The starting design was a nanobody modelled against a largely helical face of a DUF2249 domain-containing protein from Chromatiales. All structures and binding effects described here are model predictions, and experiments might show something different.

Target sequence: MEIRLDVRDLPPPEPMQQVLDRLPELAPGDLLRMLHRRDPYPLYPILKDMGFAHTVRHRLEVPFEILIWRADGPVPDAVRNEQPGAGS

Starting nanobody: QVQLVESGGGVVQPGRSLRLSCAASGFTFRVVAMGWYRQAPGKQRELVASILSKGDMTNYADSVKGRFTISRDNSKNTMYLQMNSLKPEDTAVYYCAKYVLVRDDIELYWGQGTQVTVSS

Predicted structure:
Amino acid sequence: MEIRLDVRDLPPPEPMQQVLDRLPELAPGDLLRMLHRRDPYPLYPILKDMGFAHTVRHRLEVPFEILIWRADGPVPDAVRNEQPGAGS
Amino acid sequence: QVQLVESGGGVVQPGRSLRLSCAASGFTFRVVAMGWYRQAPGKQRELVASILSKGDMTNYADSVKGRFTISRDNSKNTMYLQMNSLKPEDTAVYYCAKYVLVRDDIELYWGQGTQVTVSS
Repeated sequence: MEIRLDVRDLPPPEPMQQVLDRLPELAPGDLLRMLHRRDPYPLYPILKDMGFAHTVRHRLEVPFEILIWRADGPVPDAVRNEQPGAGS
Repeated sequence: QVQLVESGGGVVQPGRSLRLSCAASGFTFRVVAMGWYRQAPGKQRELVASILSKGDMTNYADSVKGRFTISRDNSKNTMYLQMNSLKPEDTAVYYCAKYVLVRDDIELYWGQGTQVTVSS
């Protein structure tokens, strides 16, 4: 399942608040996709401490797309589809 | 007035157990993610364990996995840390913490800490 959060037009602290409110809803293998106008780097150590993994993608007009998933579960397909191939 | 009051620390021999408690007041405990952190002399404060608001997701530092168990009782506004198989390396001040959002930043609100000393 994918949860999409577009927080680009929300004032602080709403972007952080909304992602934190939705984290408990993620099951293993689920994806939270957040669209942000700025890089929310203060969130990243907190995600790790709470048991979530993340990756940041830069998209032209977005510009920050942050993918968040449970570290104790499988990596979501959307994350794997953009990972460099492991094959030789 | 937010209050976090830790208890249950002490001096114990290696291999023994302790249970820490964090009594919380002044906020809606059941909707807040919480954690236990510790600080040994000369080191930075580090995560020990975290627990989300509903208690169904927990995370542990690698150094304590399999030995420590975090839990919460939302009806008593209390978080716990069961510490088994204690080692001298676990000697530290243990802090109860809640996560707080301040504008575009995340801050931790800390209790006063409880000393745990593991020595033979």

Residues are numbered sequentially along each chain, not by an antibody scheme. The binder's polar contacts converged on target D49: framework Y37 hydrogen-bonded to it, framework L47 rested against it, and S50 and N59 of CDR2 bonded to its backbone. Also in CDR2, L52 and M57 covered a patch around target P24, M50 and F52. From CDR3, Y99 and I106 met target I46, L101 lay against target M16, Q17 and L20, and D104 reached target P12. Each step was made from, and compared with, the best design so far, the incumbent.

The first step, M57L in CDR2, left predicted affinity about the same and was not kept. Methionine had touched target G51, F52 and R70, whereas the shorter leucine reached only F52. The other contacts apparently contributed little in this pose.

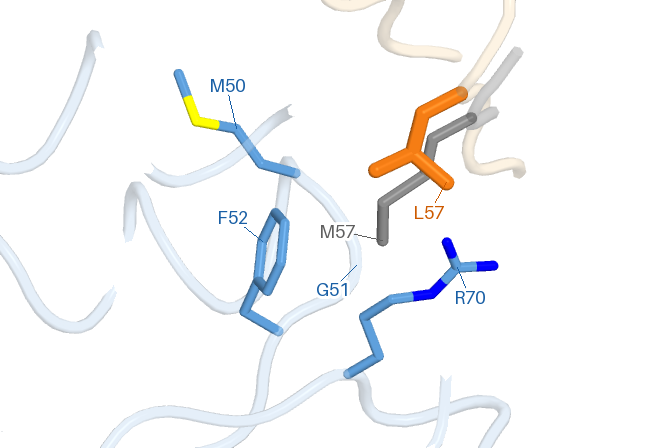
M57L is shown beside target G51, F52 and R70, with the old side chain gray, the new one orange and target residues blue. These views use one predicted model apiece and draw its polar contacts as dashes; only those that persist from model to model count as bonds in the text.

N59R, also in CDR2, brought a large predicted loss. Asparagine had hydrogen-bonded to the backbone of target K48 and D49 while lying against M50 and G51. The arginine variant could not be placed reliably, so one can only infer that a long, charged side chain suited this close backbone approach poorly.

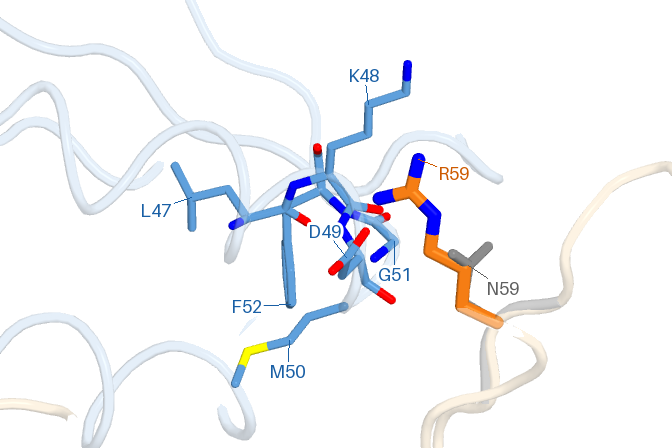
N59R is laid onto the earlier design's pose, near target K48, D49, M50 and G51.

With V32L in CDR1, the modelled interaction became much stronger, and this variant became the incumbent. Valine had made no consistent contact, but leucine, one carbon longer, reached the nonpolar side chains of target L20 and I46. The pose also shifted. Binder K54 gained a salt bridge to target D21, binder D56 met target P24, and binder M57 exchanged target G51 and R70 for L23, while binder L52 left target F52. The benefit probably came from both the added hydrophobic contact and the reseating of CDR2.

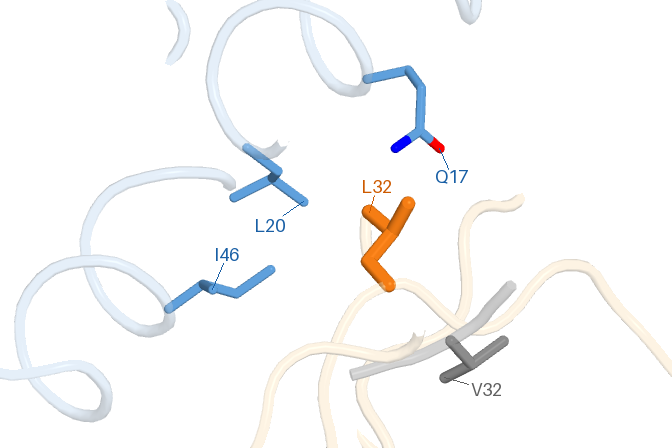
V32L appears with target Q17, L20 and I46, the old binder laid onto the new pose.

R30Q/D104W made no appreciable difference to predicted affinity and was set aside. In CDR1, glutamine preserved arginine's hydrogen bond to target Q17, though not its packing, so that bond did not appear to need a charge. In CDR3, tryptophan lost the aspartate's contact with target P12 and found no lasting replacement.

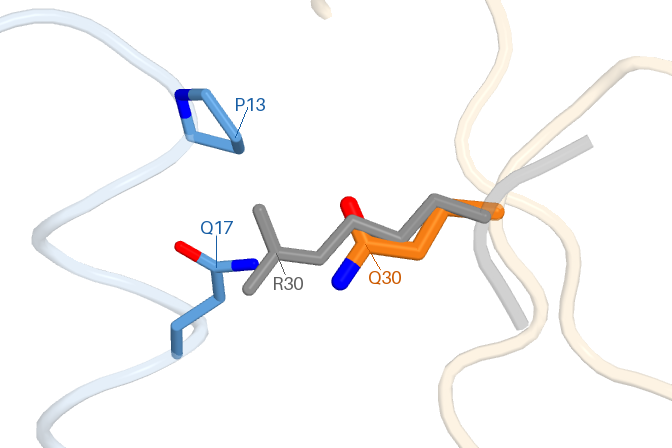
R30Q is shown with target P13 and Q17.

Predicted affinity decreased sharply with L52I. This CDR2 leucine had lain against target P24 and M50; isoleucine kept M50 but met L23 instead of P24. Binder D56 lost target P24 and binder M57 lost target M50, although binder S50 and K54 gained some packing. Isoleucine has leucine's size but branches closer to the backbone, which may have disturbed the seating of the loop.

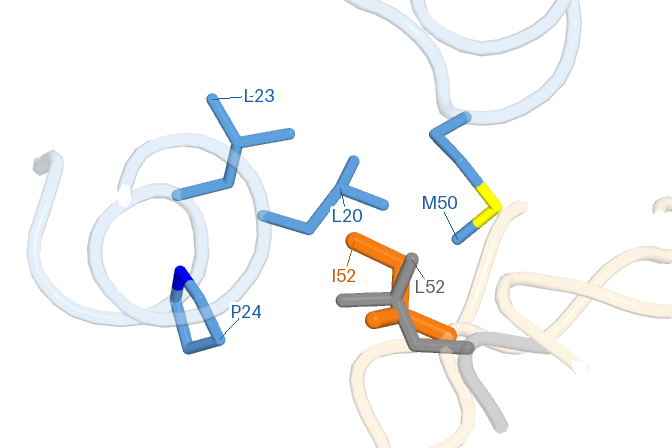
L52I is drawn among target L20, L23, P24 and M50.

The pair N59R/L101F made the modelled interaction much weaker. Arginine bonded to the backbone of target K48 in place of D49, and binder Y37 and D56 lost their packing against target D49 and P24, respectively. In CDR3, phenylalanine added target P12 to the existing P13 contact. The earlier result for N59R makes arginine the likelier cause, but L101F was not tested alone.

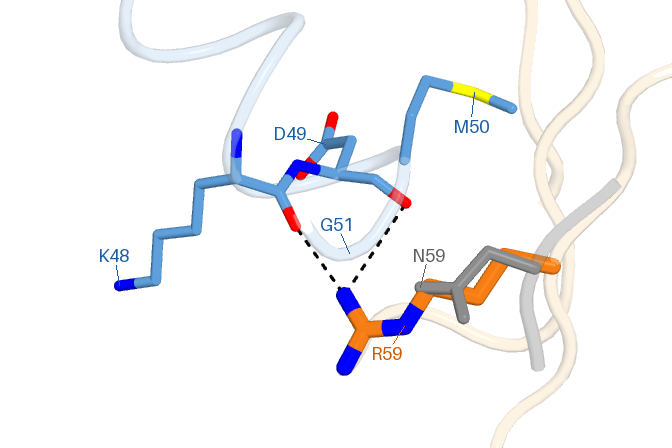
N59R is shown alongside target K48, D49, M50 and G51.

A large predicted loss followed I51L/L52I in CDR2. Either residue at position 51 only grazed target M50, while I52 again traded target P24 for L23. Despite some new packing elsewhere, binder K54 lost its salt bridge, binder L32 left target I46, and binder D56 left target P24. The resemblance to L52I alone suggests that shape at position 52 was the main difficulty.

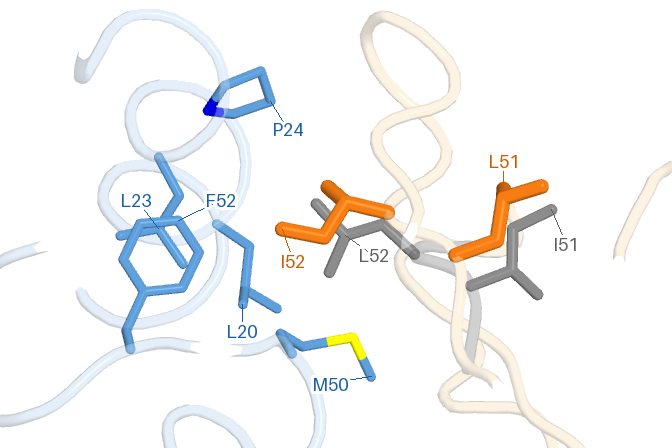
I51L/L52I appears with target L20, L23, P24, M50 and F52.

L32M/N59D greatly decreased predicted affinity. In the incumbent, L32 sat against target L20 and I46, and N59 bonded to the backbone of target D49; the variant gave no dependable pose to compare. Aspartate lacks asparagine's side-chain hydrogen-bond donor and would bring a negative charge near D49, while methionine is more flexible than leucine. Either mutation could have contributed.

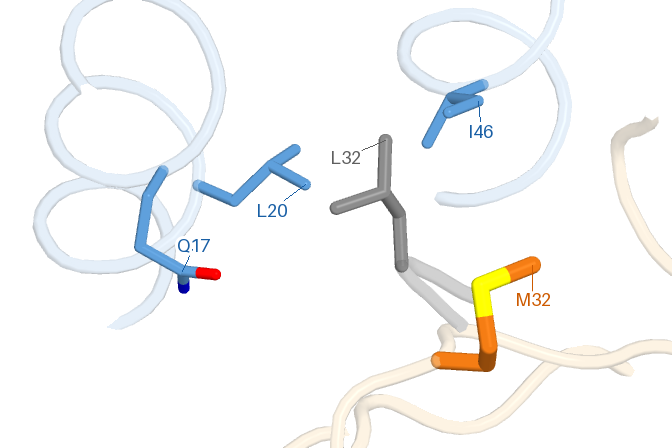
L32M is laid onto the earlier design's pose beside target Q17, L20 and I46.

For A33L/Y99I, spanning CDR1 and CDR3, the predicted loss was large. Leucine made fuller contact than alanine, reaching target I46 and M50. Tyrosine, however, had covered target P45, I46 and D49 and hydrogen-bonded to D49, and isoleucine retained only I46. Binder I106 also left target M16. Removal of the ring and hydroxyl, crowding at position 33, or both may explain the result.

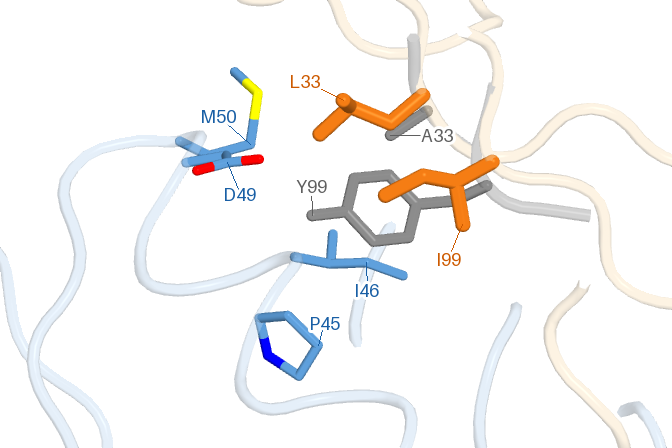
A33L/Y99I is shown with target P45, I46, D49 and M50.

The single mutation A33Y weakened the modelled interaction greatly. Alanine had scarcely brushed target I46, whereas tyrosine contacted I46, D49 and M50 and hydrogen-bonded to D49. Its neighbours paid for this: binder L32 lost target I46, and binder Y99 lost target P45 and its own bond to D49. The small alanine seems to have left room for those side chains to settle.

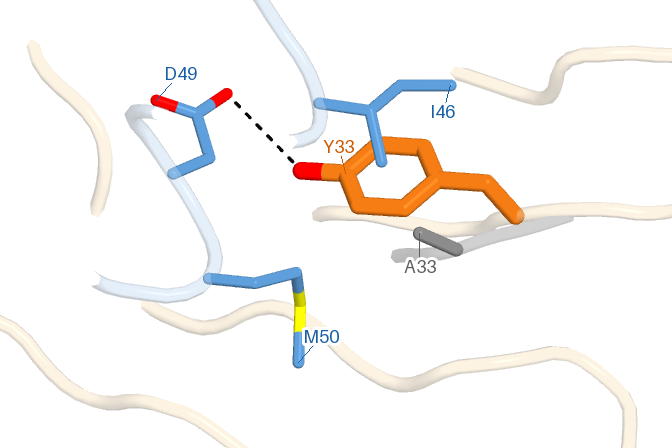
A33Y is drawn beside target I46, D49 and M50.

Predicted affinity decreased with K54Y in CDR2. Lysine had formed a salt bridge with target D21, but tyrosine made no persistent contact, and binder D56 slipped from target P24. A neutral ring was presumably a poor substitute for a flexible, positively charged side chain opposite a carboxylate.

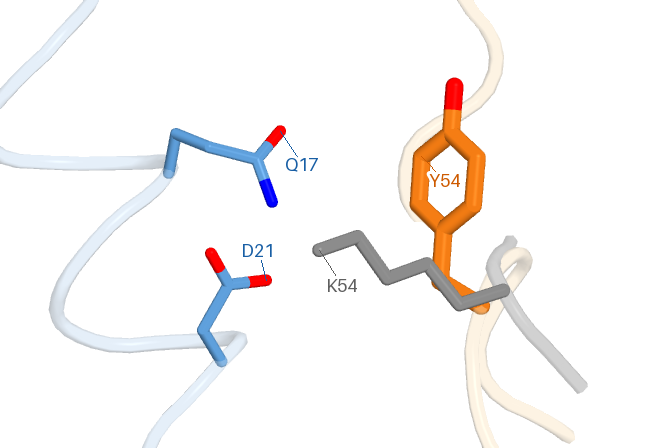
K54Y appears with target Q17 and D21.

Y99D/L101G in CDR3 produced a large predicted loss. It removed both the tyrosine that engaged target P45, I46 and D49 and the leucine that touched target P13, and no trustworthy pose emerged. Lost nonpolar surface, repulsion from target D49 and a loop loosened by glycine are all plausible causes that this step could not separate.

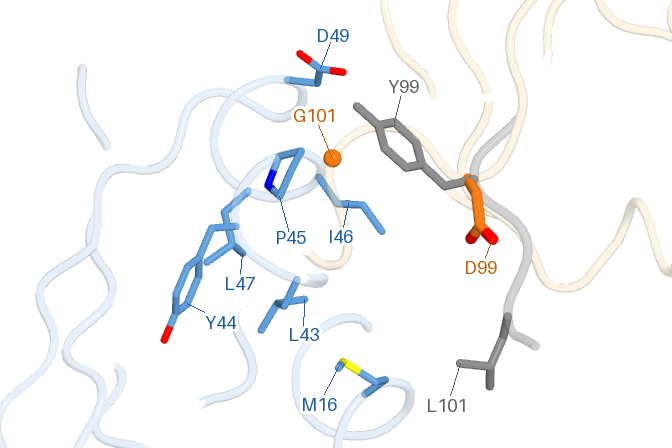
Y99D/L101G is laid onto the earlier design's pose near target M16, P45, I46 and D49.

The modelled interaction was far weaker after I51P. Isoleucine had made only glancing contact with target M50, yet the proline variant could not be positioned with confidence. Direct contacts do not explain this. Proline removes a backbone hydrogen-bond donor and restricts the chain, so it may have distorted the base of CDR2.

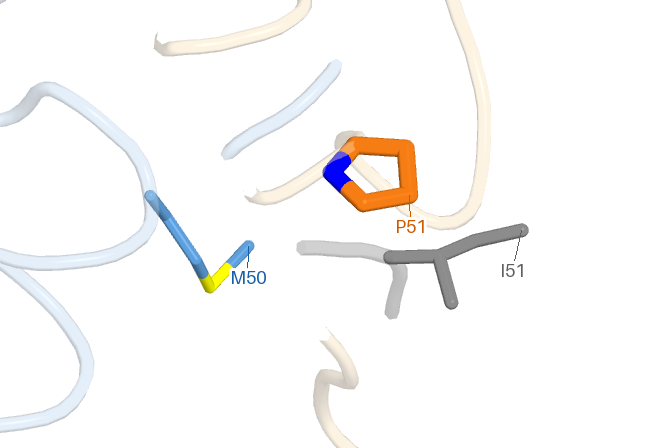
I51P is shown with target M50.

With I51L/D104L, predicted affinity held roughly level, and the incumbent stayed. Position 51 remained marginal to target M50, and leucine at 104 touched target P12 as aspartate had. Binder K54 went from a salt bridge to simple contact with target D21, binder D56 lost target P24, and binder L52 gained target L23. The salt bridge and the D56 contact therefore did not appear indispensable.

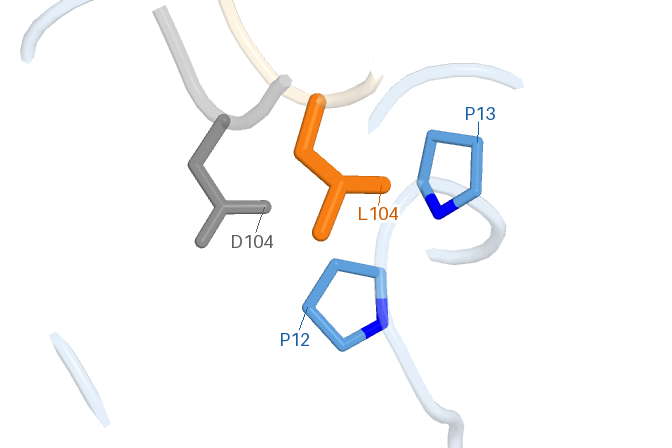
D104L appears beside target P12 and P13, the old binder laid onto the new pose.

M34Q/M57L gave a predicted gain, and both mutations passed into a new incumbent. Neither residue at CDR1 position 34 made steady contact with the target, and L57 touched the same target residues as M57 had: L23, P24, M50 and F52. The contacts thus leave the gain unexplained. Leucine, neutral in the starting pose, may have suited the shifted one, or glutamine may have acted within the nanobody; neither can be credited alone.

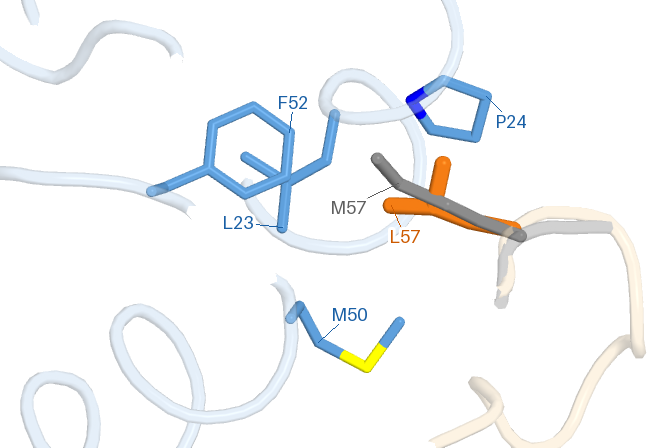
M57L is drawn among target L23, P24, M50 and F52.

D104Y left the modelled interaction about as strong as before and was not retained. Tyrosine rested against target P12, which aspartate only skimmed in this incumbent. Together with the tryptophan and leucine variants, this suggested that contact at this edge of the interface counted for little.

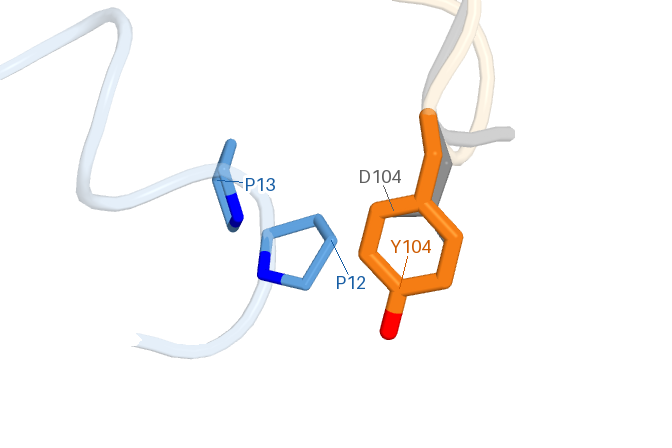
D104Y is shown with target P12 and P13.

The best design overall carried V32L/M34Q/M57L. Its interface was modelled with confidence, and it represented a large predicted gain over the start.

Final nanobody: QVQLVESGGGVVQPGRSLRLSCAASGFTFRVLAQGWYRQAPGKQRELVASILSKGDLTNYADSVKGRFTISRDNSKNTMYLQMNSLKPEDTAVYYCAKYVLVRDDIELYWGQGTQVTVSS

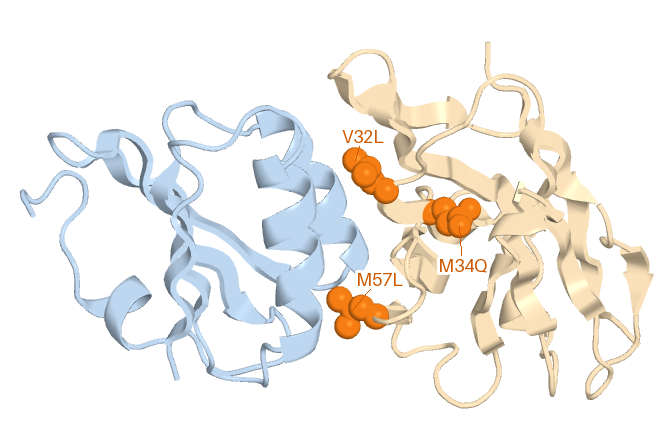
The whole final complex is shown with the target pale blue, the binder pale orange and the side chains that differ from the start as orange spheres.

Against this target, the predictions favor a binder that covers the nonpolar helical surface while supplying hydrogen bonds to target D49. The clearest preference is for leucine at binder position 32, long enough to reach target L20. Leucines at binder positions 52 and 57 extend that cover over target L23, P24, M50 and F52, with L57 favored in the company of Q34. Around target D49, the preferred set is neutral and polar: binder Y37 and Y99, with S50 and N59 addressing the backbone. Lysine at binder position 54 complements target D21. At the rim, binder R30 bonds to target Q17, and binder L101 and I106 cover target P13, M16 and P42, while position 104 tolerates varied side chains without a predicted benefit.

The predictions disfavor bulk at binder position 33, proline at 51, isoleucine's branching at 52, tyrosine at 54 and arginine at 59. Aspartate at 59 and replacements for Y99 also look unfavorable, though they were seen only in paired mutations. Added contact is favored where it fills unused space, and disfavored where it displaces neighbours that already fit.